The binder covers a mostly helical face of the target, a methylated-DNA-protein-cysteine methyltransferase related protein from Alteromonadales. Arginines and lysines share this surface with aromatic and aliphatic side chains. The effects I describe come from structure prediction, poses and outcomes alike, and real binding may differ.

Target sequence: MVEKSKAFRIIDVVLRVPKGKVASYGQVADLAGLPGRARFVSRALKQSKHIRPDVSVPWHRIVNAQGKISFATGSDAFELQRQTLLAEGVEVINGRIAMKQYGWVPNLSDIMFDLSY

Starting antibody Fv: VH: EVQLVESGGGLVQPGGSLRLSCAASGFDVDYDNMHWVRQAPGKGLEWVASILDIADRTYYADSVKGRFTISADTSKNTAYLQMNSLRAEDTAVYYCARDEFLDFLGNNVYYWGQGTLVTVSS VL: DIQMTQSPSSLSASVGDRVTITCRASQSISKLFAWYQQKPGKAPKLLIYSATKLHSGVPSRFSGSRSGTDFTLTISSLQPEDFATYYCQQSYSGILTFGEGTKVEIK

Co-folded model of the target and the binder:
Amino acid sequence: MVEKSKAFRIIDVVLRVPKGKVASYGQVADLAGLPGRARFVSRALKQSKHIRPDVSVPWHRIVNAQGKISFATGSDAFELQRQTLLAEGVEVINGRIAMKQYGWVPNLSDIMFDLSY
Amino acid sequence: EVQLVESGGGLVQPGGSLRLSCAASGFDVDYDNMHWVRQAPGKGLEWVASILDIADRTYYADSVKGRFTISADTSKNTAYLQMNSLRAEDTAVYYCARDEFLDFLGNNVYYWGQGTLVTVSS
Amino acid sequence: DIQMTQSPSSLSASVGDRVTITCRASQSISKLFAWYQQKPGKAPKLLIYSATKLHSGVPSRFSGSRSGTDFTLTISSLQPEDFATYYCQQSYSGILTFGEGTKVEIK
């Protein structure tokens, strides 16, 4: 069994977030086996094209624990994330997403099996 | 606040070896990407090597492949360039540079050190 | 491999002139592109990042623009302190590729 790098595990978790759902940075860190490393999730997403150049990583589905888009309102990144989420059927109101409605609830047995490799 | 300090340059004979260091300060504890760029006297900037630490990848210019090795020690917040089989054309000021990524779209800026001189001469 | 073709290699201009330097990427690099100024004996200094964004502390007479794979640095009114060599640089690939440089001399 080959141990995946920390950054690869994070991108693999993010790739599992389905269209129409969102996950928090902390949730991604926990599922990647990196509890407390939410800042590392952000760092990995900033470099996702260098970690996994072969796939389109849905970084737009990652928000903070309160469902807030982490980029400044009015920035290019904020507007792109907001528009992409709206196109996936996720409502964004004042930069926030209702986590009760759109929060990803993964099947943990399936995720733990996939993350083993 | 962000500082990069190169060291390890000097005079070396052709075929010799040197190890350059780039000590970084003013960054967070985790290591970001580090790059070496050189400039021969009177010439332009030439990229030499990169370590994308978060991606576990290294890259080298064709002119240095097999002779130079880039590495990093996160406990010392320091990147290295091991230079073997040095040639006269490797004579240059060697700069280290480090990324700061601004968003998830790949936008970044680079911070630069002041450079260390390597002279390869008989 | 991405190639950055920069022109001209050198130019001479008078104080107050509008100066334009161009750089062409051999493939699409989006806006992942920077302009640097370098004076003798000094490290390169960032002027423009993300193709068009002025770095902090850089005078507003410097501007950058992009059209497809063509990138332009403009100095709207050349000043004596702008005597330097200018380099373009791509960051799309994760490594740094530079143009050949443009030496700007003040008449």
């Amino acid at each position: 069994m080959v141990e995946k790098s920390k950054a690869f595990r994070i991108i693999d978790v993010v790739l599992r977030v389905p269209k129409g759902k969102v996950a928090s940075y902390g949730q991604v860190a926990d599922l990647a086996g990196l509890p407390g490393r939410a800042r590392f999730v952000s760092r990995a997403l900033k470099q996702s094209k260098h970690i996994r150049p072969d796939v389109s990583v849905p970084w737009h589905r990652i928000v903070n624990a309160q469902g807030k888009i982490s980029f400044a309102t009015g920035s290019d990144a904020f507007e792109l994330q907001r528009q992409t989420l709206l196109a996936e059927g996720v409502e964004v109101i004042n930069g926030r997403i209702a986590m009760k409605q759109y929060g990803w609830v993964p099947n943990l047995s399936d995720i733990m099996f996939d993350l083993s490799y | 606040e962000v500082q990069l300090v190169e060291s390890g340059g000097g005079l070396v004979q052709p075929g010799g070896s040197l190890r350059l260091s780039c000590a970084a300060s003013g960054f967070d504890v985790d290591y970001d990407n580090m790059h070496w760029v050189r400039q021969a006297p009177g010439k332009g900037l030439e990229w030499v090597a990169s370590i994308l630490d978060i991606a576990d990848r290294t890259y080298y210019a064709d002119s240095v492949k097999g002779r130079f090795t880039i590495s990093a020690d996160t406990s010392k917040n320091t990147a290295y360039l091991q230079m073997n089989s040095l040639r006269a054309e490797d004579t240059a000021v060697y700069y280290c540079a480090r990324d700061e990524f601004l968003d998830f779209l790949g936008n970044n800026v680079y911070y630069w050190g002041q450079g260390t001189l390597v002279t390869v001469s008989s | 491999d991405i190639q950055m073709t920069q022109s001209p290699s050198s130019l001479s201009a008078s104080v107050g002139d509008r100066v334009t330097i161009t750089c062409r990427a051999s493939q699409s690099i989006s806006k992942l592109f920077a302009w640097y100024q370098q004076k003798p004996g000094k490290a390169p200094k960032l002027l423009i990042y993300s193709a068009t964004k002025l770095h902090s502390g850089v005078p507003s007479r410097f501007s950058g623009s992009r059209s497809g794979t063509d990138f332009t640095l403009t100095i709207s009114s050349l000043q004596p302190e702008d005597f330097a060599t200018y380099y373009c640089q791509q960051s799309y690939s994760g490594i740094l590729t530079f143009g050949e440089g443009t030496k700007v001399e003040i008449k």

Binder residues are marked HC (heavy chain) or LC (light chain), and unmarked residues belong to the target. Numbering is sequential along each chain. Every step modifies the current lead, initially the starting design, and is compared with it.

The first step pairs HC L102W with HC L105Y in CDR-H3. HC Leu102 only grazes Lys46, while HC Leu105 rests on Trp59, Ala77 and Leu80. With both substitutions, predicted binding drops sharply. The variant has no reliable pose, so its contacts can't be read. Two large rings may crowd the loop, though either could be responsible.

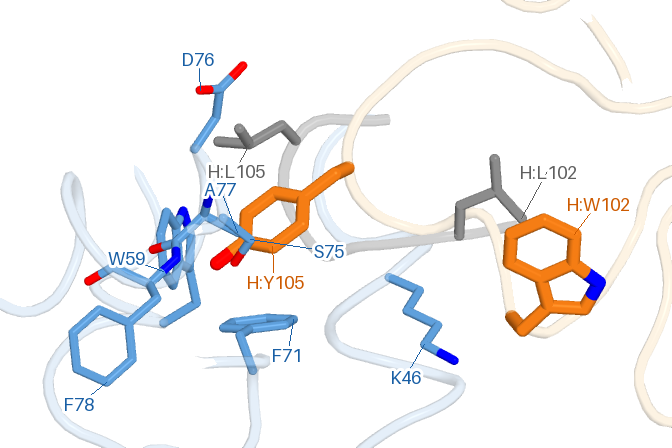
HC L105Y and L102W laid onto the earlier pose near Lys46, Trp59 and Ala77, with old side chains gray, new ones orange and target residues blue. The close-ups each come from a single predicted structure, whose polar contacts are dashed; some don't hold up in repeat predictions, and the text doesn't count them.

Next come HC L102D, at that same light contact with Lys46, and LC Y92V in CDR-L3, where the tyrosine makes a backbone hydrogen bond to Lys49. The pair is likely a major setback. Again the complex can't be placed with confidence. An acid near a lysine sounds attractive, but the leucine may help shape the loop, or the loss may come from the light chain.

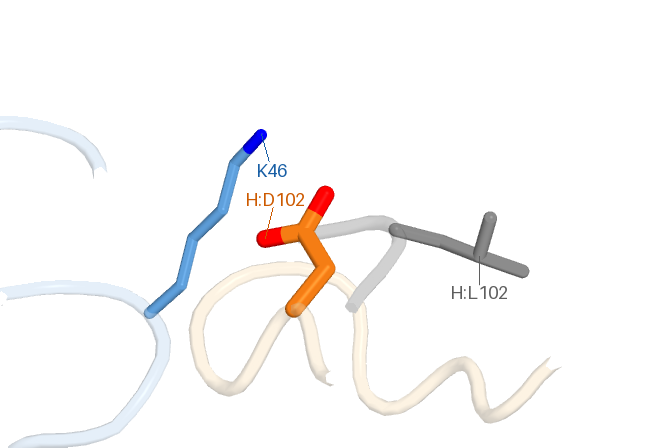
HC L102D laid onto the earlier pose beside Lys46.

HC F101S replaces a ring lying against Lys46 and Gln47, and LC Y92W revisits the Lys49 contact. The thing to know about this pair is that it leaves the modelled interaction about as strong as before. HC Ser101 still touches Lys46, adding a backbone hydrogen bond there and a hydrogen bond to Gln47, while LC Trp92 keeps the Lys49 bond. Polar contacts may make up for the lost ring. The starting design remains the lead.

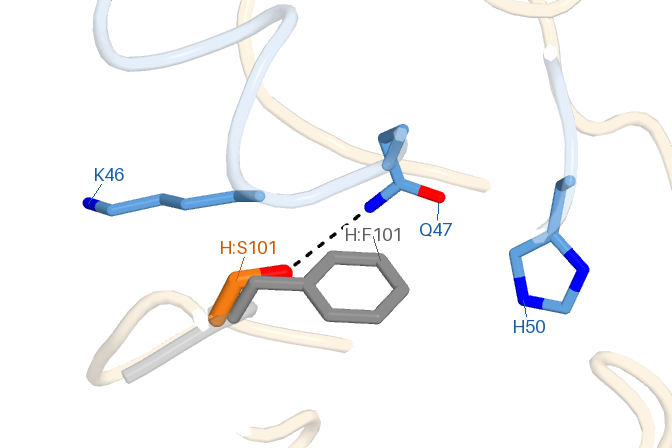
HC F101S with Lys46, Gln47 and His50.

Now take HC N33P and HC F104Y. HC Asn33, in CDR-H1, hydrogen-bonds to Gln47, and HC Phe104 sits among Tyr25, Ser42, Leu45, Lys46, Trp59 and Phe71. Introduced together, they improve the predicted affinity and are carried forward. The proline packs against Gln47, the tyrosine hydrogen-bonds to Tyr25 while keeping most of the ring's packing, and HC Tyr31 gains a backbone hydrogen bond to Gln47. A stiffer CDR-H1 or the added hydroxyl could explain the gain.

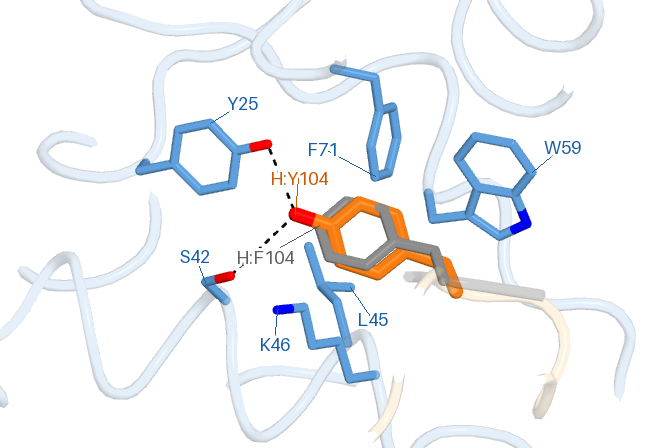
HC F104Y amid Tyr25, Leu45, Lys46, Trp59 and Phe71.

HC D56A changes a CDR-H2 residue with no persistent target contact, and HC L105R changes the leucine now touching Trp59 and Leu80. Put simply, the binder is expected to stick less tightly. HC Ala56 makes no lasting contact either, and HC Arg105 keeps Leu80 but loses Trp59. A charge probably suits this greasy patch poorly, although the alanine may contribute.

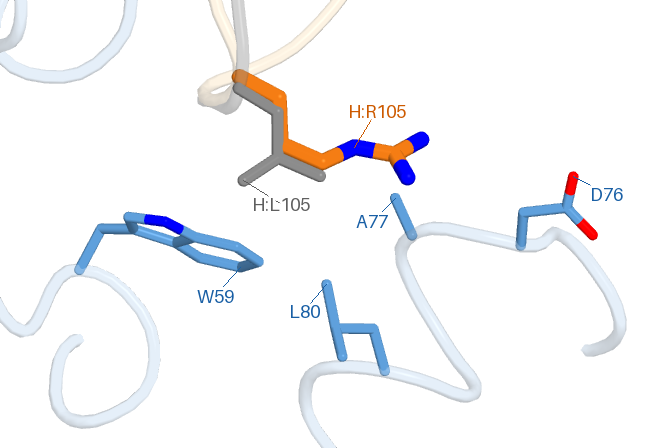
HC L105R near Trp59, Asp76, Ala77 and Leu80.

The following step combines HC I54H and HC D103E. HC Ile54, in CDR-H2, nestles against Ala7, Phe40, Arg43 and Ala44, whereas HC Asp103 just brushes Lys46, Phe71 and Ala77. If both are made, binding is likely to be much poorer. No dependable pose emerges. I suspect a polar ring fits badly where the branched isoleucine sat, but the longer acid isn't cleared.

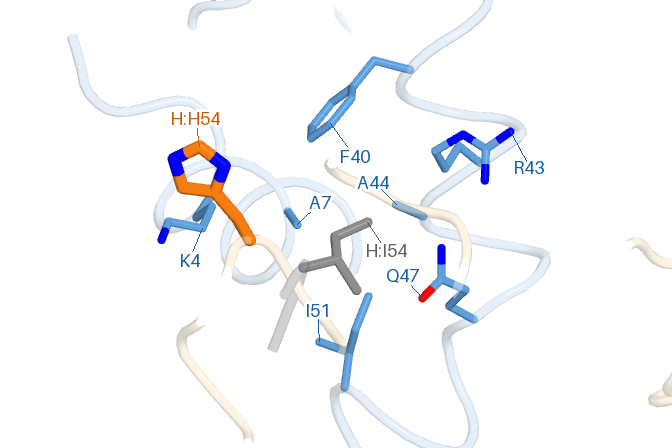
HC I54H laid onto the earlier pose near Ala7, Phe40, Arg43 and Ala44.

HC Asp32 forms a salt bridge with Arg43, and HC Tyr104 donates or accepts a hydrogen bond at Tyr25. Try HC D32T with the reversion HC Y104F, and binding drops, per the model. The threonine has no stable contact, and the phenylalanine returns to its original packing without the hydrogen bond. Losing an acid on this basic face is a plausible cause, though the two changes can't be separated.

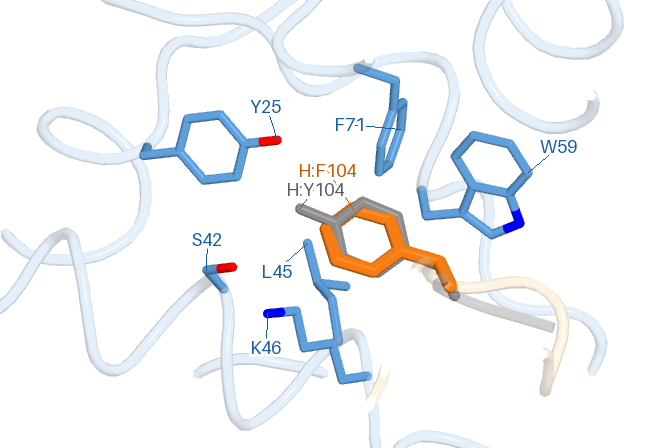
HC Y104F with Tyr25, Ser42, Leu45, Trp59 and Phe71.

HC Y31E stands alone. The CDR-H1 tyrosine leans on Phe40 and Arg43 and has that backbone bond to Gln47. This substitution is likely an improvement, and it joins the current lead. Glutamate keeps those contacts and adds salt bridges to Arg39 and Arg43, while HC Phe101 picks up His50. The gain most plausibly comes from matching the arginines' charge with a side chain long enough to pack as well.

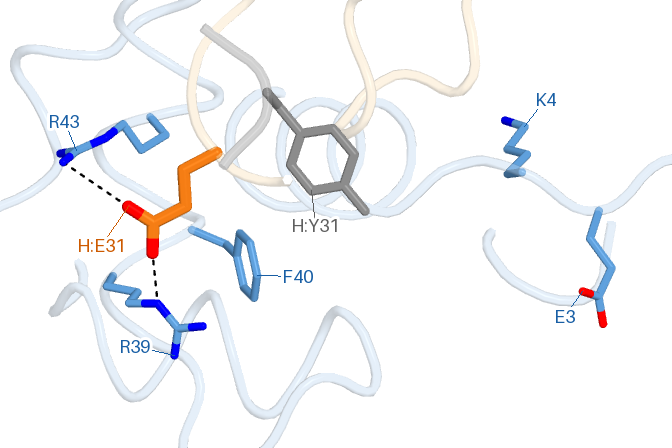
HC Y31E beside Arg39, Phe40 and Arg43.

LC S93G removes a CDR-L3 side chain at a position that scarcely reaches His50. The point here is that it weakens the predicted interaction. Glycine has the same faint contact, so the contacts don't explain the loss. Extra loop flexibility is one guess.

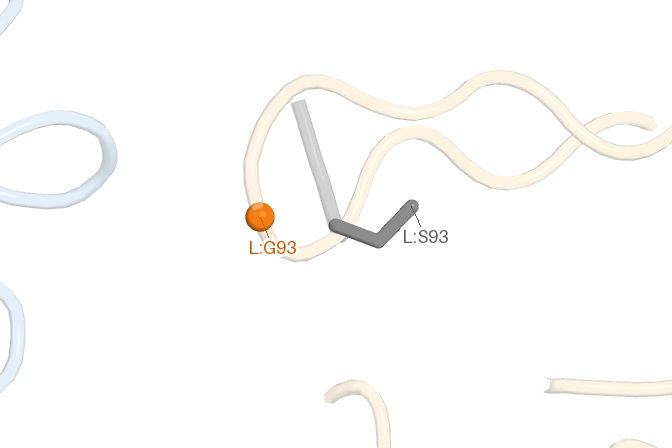
LC S93G, with no target residue close enough to be drawn.

HC Y104R replaces the tyrosine that bonds to Tyr25 and packs against Leu45, Lys46, Trp59 and Phe71. Introduced into the binder, it badly compromises the computed affinity. Arginine reaches all the same partners and even keeps the hydrogen bond. The likely trouble is a positive charge placed among hydrophobic residues and next to Lys46.

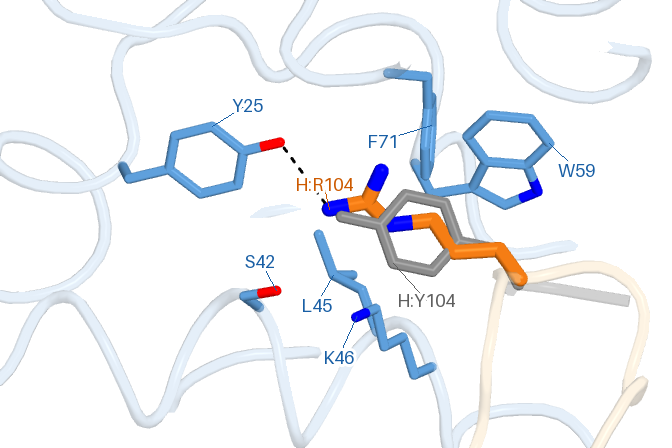
HC Y104R among Tyr25, Leu45, Lys46, Trp59 and Phe71.

Then come HC I54Y and HC F101E. The isoleucine now touches Lys6, Ala7, Phe40, Arg43 and Ala44, with a backbone-to-backbone hydrogen bond to Ala7, and the phenylalanine covers Lys46, Gln47 and His50. In short, the model has this binder sticking far less tightly. It finds no trustworthy pose. As with histidine, a ring at HC 54 may not fit, but both rings arrive with a second substitution.

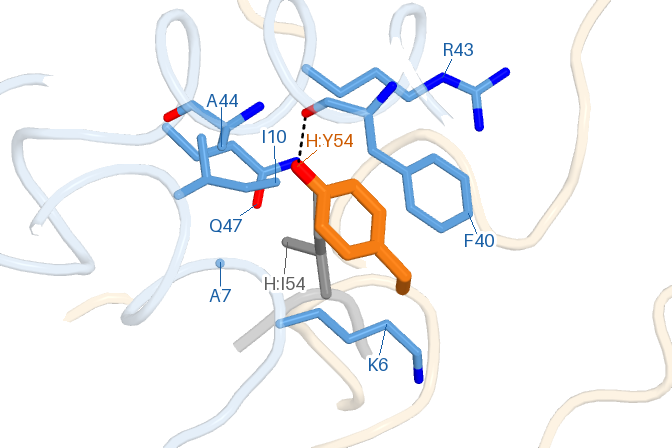
HC I54Y with Lys6, Ala7, Phe40, Arg43 and Ala44.

HC D53Q alters a CDR-H2 acid in marginal contact with Lys6, and HC L105M alters the leucine resting on Leu80. With these two, binding is likely to be poorer. Glutamine loses the Lys6 contact, while methionine keeps Leu80 and adds Ala77. Giving up a negative charge near lysine may be the cost, or the more flexible methionine may fit less well.

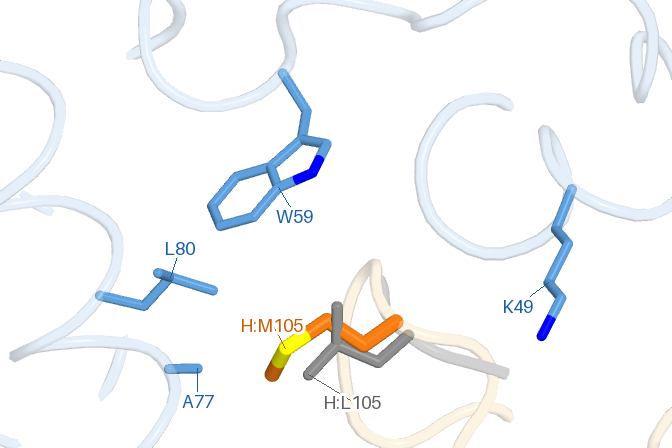
HC L105M near Lys49, Trp59, Ala77 and Leu80.

HC D53E changes the same acid by Lys6, and HC Y104P replaces the tyrosine held between Tyr25, Leu45, Lys46, Trp59 and Phe71. Try them together and binding rises, per the model, making this the current lead. Glutamate still only skims Lys6. Proline keeps Lys46, Trp59 and Phe71 but gives up Tyr25 and Leu45, and HC Asp103 settles onto Ala77. The Tyr25 bond thus looks dispensable. Proline may hold CDR-H3 in a useful shape, though the glutamate could share the credit.

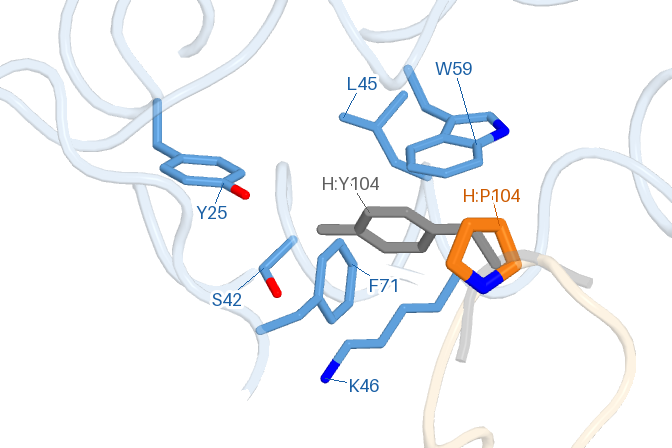
HC Y104P with Tyr25, Leu45, Lys46, Trp59 and Phe71.

HC F101L trims the side chain spanning Lys46, Gln47 and His50. It is likely a wash. Leucine keeps only Gln47, while HC Pro104 gains Leu45. As the serine variant suggested, an aromatic ring seems optional here, but the lead retains phenylalanine.

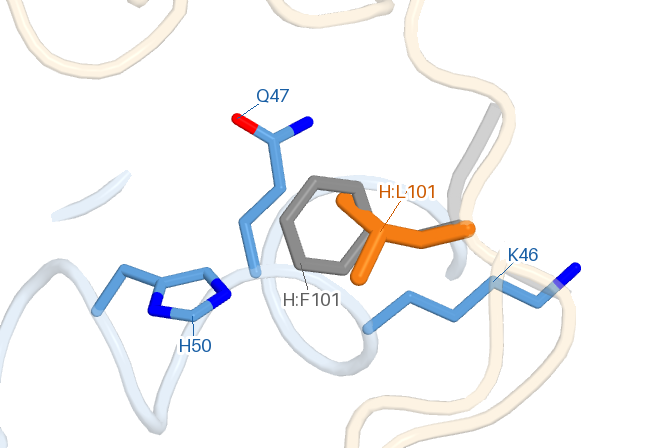
HC F101L beside Lys46, Gln47 and His50.

HC D56N neutralizes an aspartate that now touches Ser5, and HC F101P replaces that same ring over Lys46, Gln47 and His50. What matters is that the pair greatly weakens the modelled interaction. Asparagine keeps Ser5, but proline only glances off Arg43 and Lys46, and HC Leu105 loses Leu80. New contacts, including a salt bridge from LC Lys31 to Asp76, don't compensate. Proline may distort CDR-H3 at this position, and the lost charge may also count.

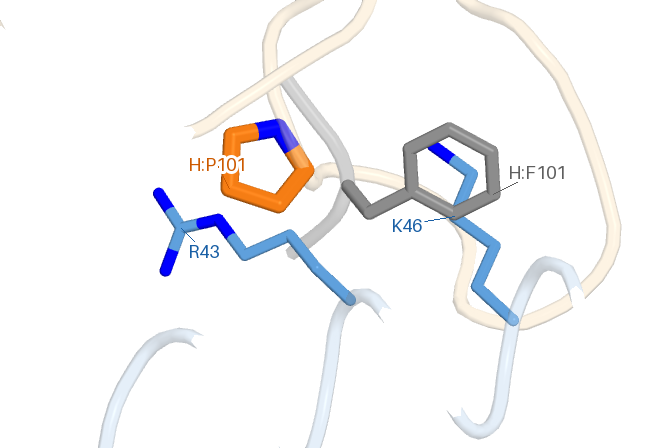
HC F101P near Arg43 and Lys46, with the old binder laid onto the new pose.

The best design overall carries HC Y31E, N33P, D53E and F104P, the last by way of tyrosine. It is predicted to bind far better than the start, with a confidently modelled interface.

Final sequence: VH: EVQLVESGGGLVQPGGSLRLSCAASGFDVDEDPMHWVRQAPGKGLEWVASILEIADRTYYADSVKGRFTISADTSKNTAYLQMNSLRAEDTAVYYCARDEFLDPLGNNVYYWGQGTLVTVSS VL: DIQMTQSPSSLSASVGDRVTITCRASQSISKLFAWYQQKPGKAPKLLIYSATKLHSGVPSRFSGSRSGTDFTLTISSLQPEDFATYYCQQSYSGILTFGEGTKVEIK

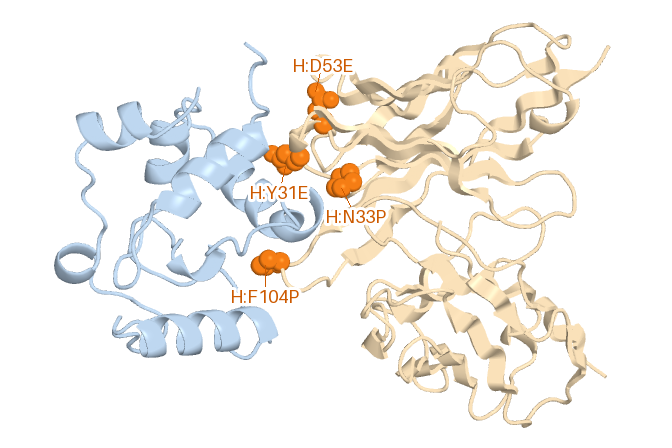
The whole final complex, with the target pale blue, the binder pale orange and side chains that differ from the start as orange spheres.

For this target, the predictions favor acids facing Arg39 and Arg43. Glutamate at HC 31 has the cleanest support, with aspartate beside it at HC 32 and proline at HC 33 against Gln47. In CDR-H2, they favor keeping the branched HC Ile54 against Ala7, Phe40 and Ala44, and perhaps acids at HC 53 and 56. HC Arg57 anchors the backbone of His50 and Ile51, and LC Lys53 pairs with Asp76, though neither is varied.

The patch around Trp59, Phe71 and Leu80 appears to want uncharged, largely hydrophobic side chains: proline or an aromatic ring at HC 104, and leucine at HC 105. HC 101 is more forgiving, taking phenylalanine, leucine and probably serine. The predictions argue most directly against arginine at HC 104 and glycine at LC 93. On evidence from paired substitutions only, they also discourage rings at HC 54, proline or glutamate at HC 101, replacing HC Leu102 or Leu105, and neutralizing the acids of CDR-H1 and CDR-H2.